Student: The target is a YCII-related domain-containing protein: MFIVTVTYTAPLEDVEPLRPAHGDWLKQQIARRTLLVAGRQKALTGGVYLAPQMPVEDLGRLLATDPYVVGGVADHTVTEFTPHLVVPGLEALTVYE

The starting antibody Fv is: VH: QVQLQESGPGLVKPSETLSLTCTVSGFTGRFYDDHWVRQAPGKGLEWLGVIETGEPPVYNTPFTSRLTISVDTSKNQFSLKLSSVTAADTAVYYCARDAKADSYHWGQGTLVTVSS VL: EIVLTQSPDFQSVTPKEKVTITCRASQSVAESLHWYQQKPDQSPKLLIKHATSLQSGIPSRFSGSGSGTDFTLTINSLEAEDAATYYCQQSFYTPFTFGQGTKLEIK

Where do they meet?

Tutor: All the structures and outcomes here are computed, and none is measured. Numbering is sequential along each chain, with H: and L: marking the antibody's heavy and light chains; target residues have no prefix.

The site is mostly helical, spanning Glu16 to Ala31 and Thr65 to Gly71, plus Arg40 on a strand. L:Phe92, L:Tyr93, L:Thr94 and L:Phe96 cover a nonpolar patch of Pro17, Leu18, Pro20, Pro67 and Val70. Salt bridges link H:Asp33 to Lys27, and H:Glu55 to Arg19 and Arg40. Asp24 hydrogen-bonds with L:His50 and lies near the similarly charged H:Asp98.

Student: What does H:K100G/A101P do?

Tutor: It outperforms the start in silico and becomes the template. In CDR-H3, H:Gly100 only grazes Lys27, as the lysine did. H:Ala101 hardly reached Gln28, whereas proline rests against Gln28 and Ala31. Added packing or less positive charge near Lys27 may help, but the changes come together, so neither gets sole credit.

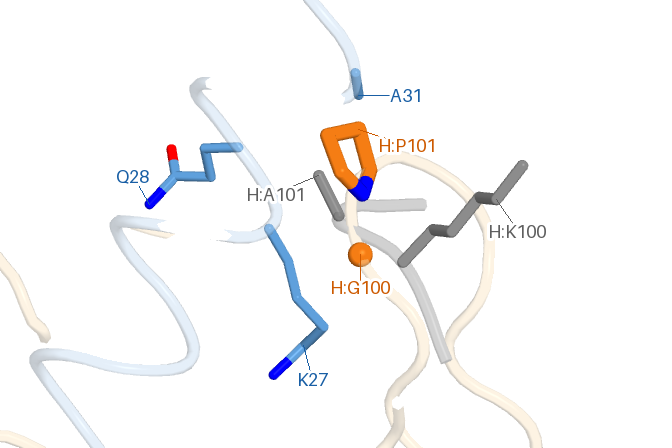
H:K100G/A101P beside Lys27, Gln28 and Ala31, with old side chains gray, new ones orange and target residues blue. Dashes in these pictures mark polar contacts in a single prediction; the description keeps to bonds found in a majority of the models.

Student: And H:A99D/L:Y93K?

Tutor: That mutant comes out behind in the prediction, so the template stays. H:Asp99, like the alanine, merely brushes Lys27 and gains no salt bridge. In CDR-L3, L:Lys93 keeps the tyrosine's contact with Leu18 and adds Pro17. These contacts don't explain the loss.

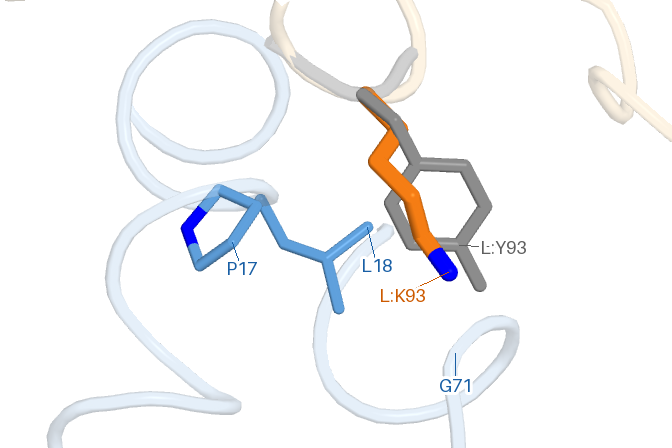
L:Y93K with Pro17, Leu18 and Gly71.

Student: What about L:E31D/Y93K?

Tutor: It ties with the template in silico and isn't kept. Neither acid at L:31, in CDR-L1, touches the target steadily. L:Lys93 again meets Pro17 and Leu18, and L:Thr94 gains a hydrogen bond to the Pro17 backbone. Lysine seems tolerable here, which casts suspicion on H:A99D in the previous pair.

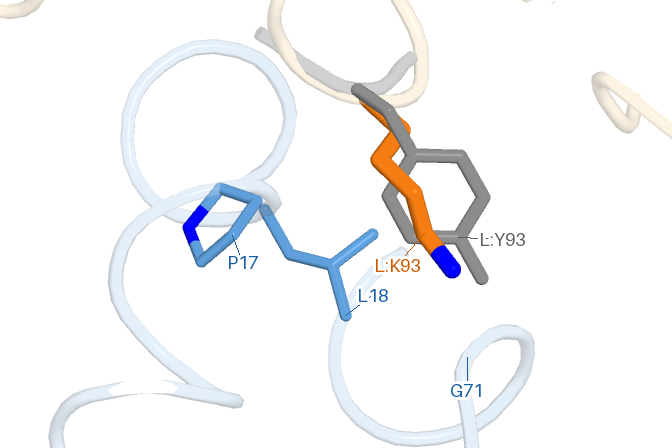
L:Y93K near Pro17, Leu18 and Gly71.

Student: How does H:G100E/L:F92V fare?

Tutor: It is predicted to weaken binding greatly. H:Gly100 only skimmed Lys27, but L:Phe92 lay against Leu18, Pro67 and Val70. The mutant has no reliably modelled placement, so its contacts are unknown. Losing the ring is a plausible cause, though this pair cannot establish that.

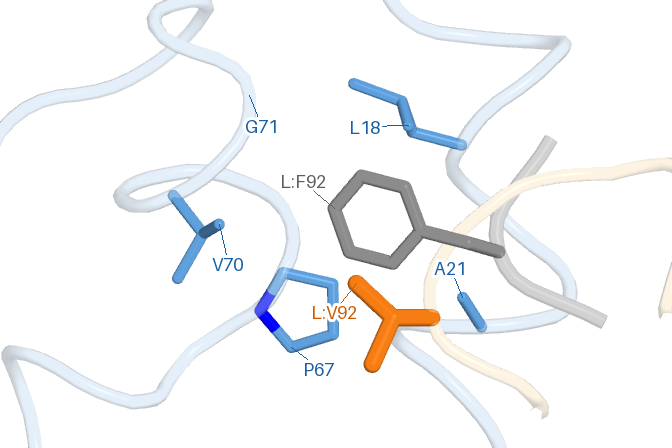
L:F92V with Leu18, Ala21, Pro67, Val70 and Gly71.

Student: And H:D98L/L:F96A?

Tutor: It underperforms badly in silico. Leucine would remove the like-charge pairing of H:Asp98 with Asp24, while alanine removes the L:Phe96 ring that covered Pro20. No dependable complex emerges, so any electrostatic relief cannot be separated from the cost of lost packing.

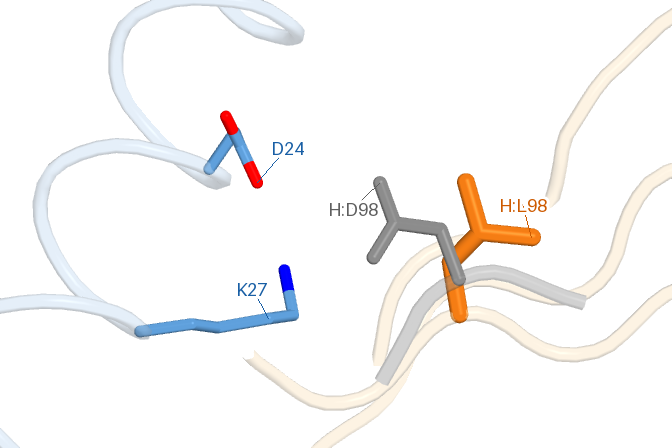
H:D98L beside Asp24 and Lys27.

Student: What happens with L:F92I?

Tutor: It comes out far behind in the prediction. Isoleucine keeps Pro67 but loses Leu18 and Val70, and a new contact between H:Val50 and Pro20 doesn't compensate. Being hydrophobic is apparently insufficient: a shorter, branched side chain seems unable to span the patch as the ring does.

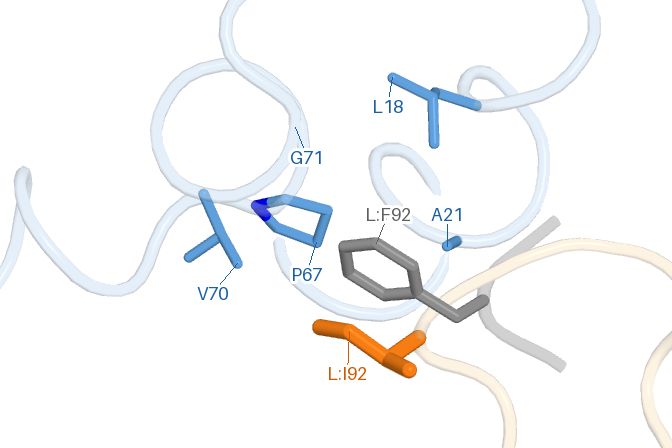
L:F92I among Leu18, Ala21, Pro67, Val70 and Gly71.

Student: How about L:S32F?

Tutor: Predicted binding weakens sharply. L:Ser32, in CDR-L1, had no steady partner, and phenylalanine reaches Trp25 and Pro67. The added contacts don't account for the drop, though a wholly nonpolar ring may sit poorly in this spot.

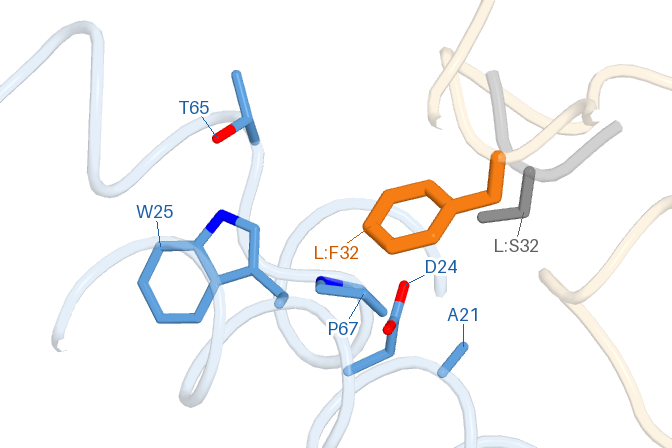
L:S32F with Ala21, Asp24, Trp25, Thr65 and Pro67.

Student: And L:F92V alone?

Tutor: It falls far behind the template in silico. The phenylalanine bridged Leu18, Pro67 and Val70, and with valine the antibody cannot be placed with confidence. This change alone is thus enough for a loss like that of H:G100E/L:F92V, leaving the glutamate's effect unknown.

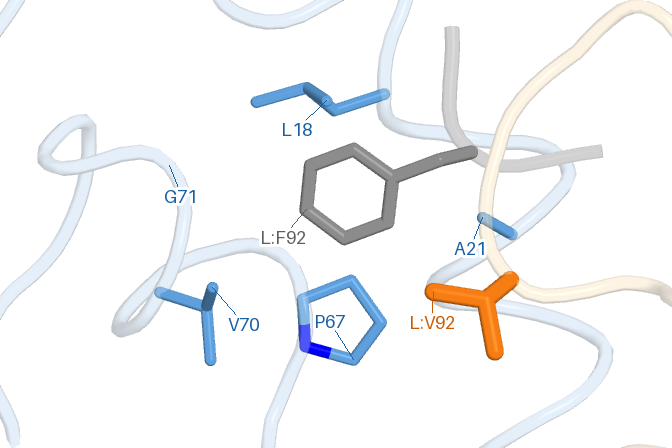
L:F92V near Leu18, Ala21, Pro67, Val70 and Gly71.

Student: What does L:T94Q/F96L give?

Tutor: A large predicted weakening of binding. L:Thr94 made a backbone-to-backbone hydrogen bond with Pro17, and both original residues leaned on Pro20. The mutant's arrangement is uncertain. The fit around these prolines is probably disturbed, but either change could be responsible.

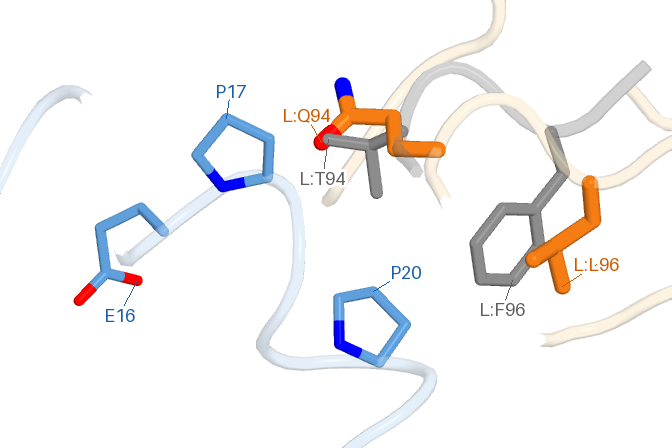
L:T94Q/F96L with Glu16, Pro17 and Pro20.

Student: And L:Y93K/F96W?

Tutor: This mutant underperforms heavily in silico. L:Lys93 adds Pro17 to the Leu18 contact, and tryptophan still meets Pro20, so no lost contact explains it. Since L:Y93K was tolerated alongside L:E31D, the bulkier ring is the likelier cause.

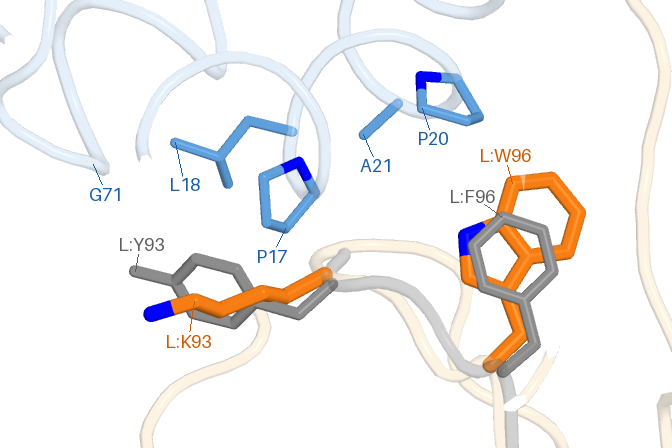
L:Y93K/F96W with Pro17, Leu18, Pro20, Ala21 and Gly71.

Student: What about H:V58L?

Tutor: It comes out ahead in the prediction and is the new template. In CDR-H2, valine scarcely reached Arg19. Leucine settles against Glu16, Arg19 and Pro20, and H:Glu52 now also presses on Arg19. The extra carbon plausibly closes a gap beside this helix.

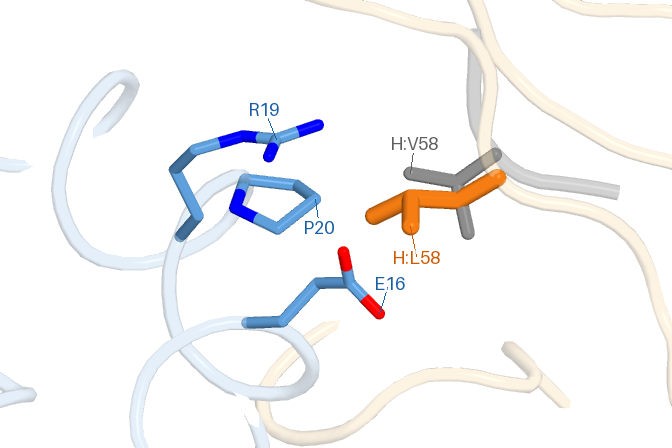
H:V58L beside Glu16, Arg19 and Pro20.

Student: How does H:E55Q compare?

Tutor: Predicted binding is about unchanged, and the template keeps glutamate. Glutamine, similar in shape but neutral, still lies along Arg19 while giving up the salt bridges to Arg19 and Arg40. These may contribute little overall, perhaps because pairing charges means stripping water from them.

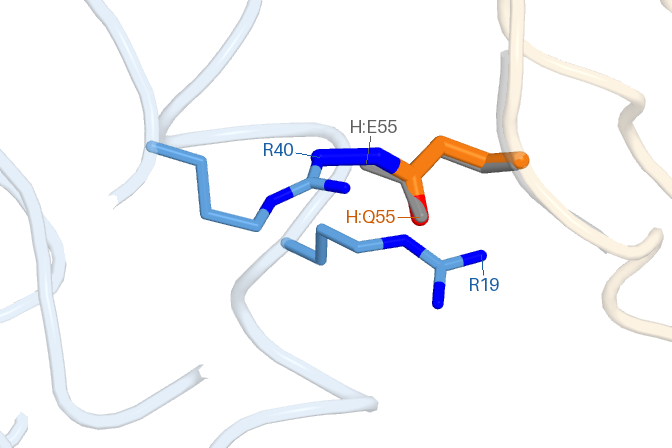
H:E55Q with Arg19 and Arg40.

Student: And H:A99Q/L:H50N?

Tutor: It draws level in silico and isn't carried forward. H:Gln99 stays as marginal to Lys27 as alanine was. In CDR-L2, L:Asn50 preserves the hydrogen bond to Asp24 but loses the histidine's hydrogen bond and packing with Gln28. Meanwhile H:Pro101 gains contact with Lys27. The Gln28 contacts may be dispensable, or the effects may cancel.

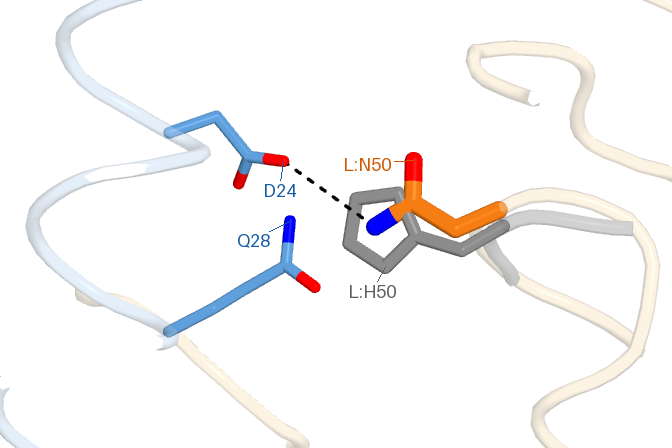
L:H50N with Asp24 and Gln28.

Student: What does L:S32Y do?

Tutor: It is predicted to strengthen binding and joins the template. Where serine made no lasting contact, tyrosine lies against Asp24 and Pro67, and L:His50 gains packing with Asp24. Phenylalanine, differing only by the hydroxyl, met Trp25 and Pro67 and fared much worse. The polar tip may favor a ring position beside Asp24, although no hydrogen bond from it is evident.

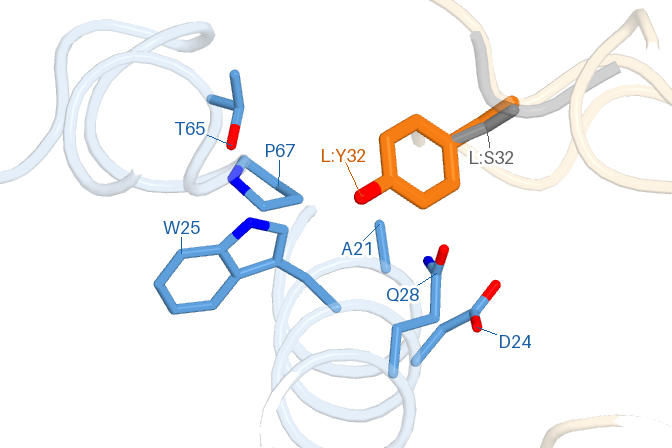
L:S32Y with Ala21, Asp24, Trp25, Gln28, Thr65 and Pro67.

Student: And L:F96N?

Tutor: It trails the template by a wide margin in silico. A small polar amide replaces the ring on Pro20, and no trustworthy bound arrangement remains. This isolates L:Phe96 as important, probably because an aromatic face suits proline's nonpolar ring.

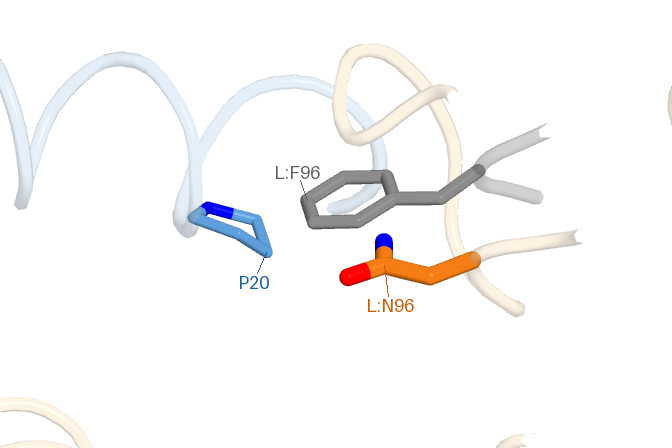
L:F96N beside Pro20.

Student: Which design ranks highest overall?

Tutor: The one carrying H:V58L/K100G/A101P and L:S32Y. It far outperforms the start in silico, with a confidently modelled interface: VH: QVQLQESGPGLVKPSETLSLTCTVSGFTGRFYDDHWVRQAPGKGLEWLGVIETGEPPLYNTPFTSRLTISVDTSKNQFSLKLSSVTAADTAVYYCARDAGPDSYHWGQGTLVTVSS VL: EIVLTQSPDFQSVTPKEKVTITCRASQSVAEYLHWYQQKPDQSPKLLIKHATSLQSGIPSRFSGSGSGTDFTLTINSLEAEDAATYYCQQSFYTPFTFGQGTKLEIK

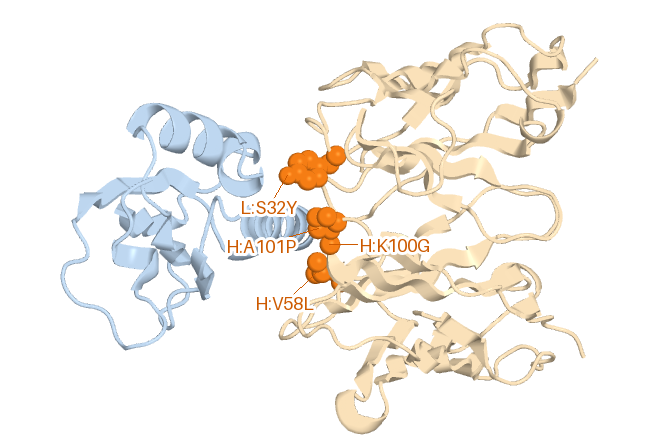
The whole final complex, with the target pale blue, the binder pale orange and side chains that differ from the start as orange spheres.

Student: So what does this target want from a binder?

Tutor: The predictions favor phenylalanine at L:92 across Leu18, Pro67 and Val70, and at L:96 over Pro20, with L:Thr94 holding the Pro17 backbone. Around that core they favor leucine at H:58 against Glu16, Arg19 and Pro20, tyrosine at L:32 against Asp24 and Pro67, and the H:Gly100 and H:Pro101 pair near Ala31.

Polar positions look more forgiving: H:55 accepts glutamine, and asparagine at L:50 keeps the bond to Asp24. The H:Asp33 salt bridge to Lys27 persists, but its value is untested. The predictions argue against branched aliphatic residues at L:92, replacing L:Phe96, and phenylalanine at L:32, where extra contact alone does not make a better fit.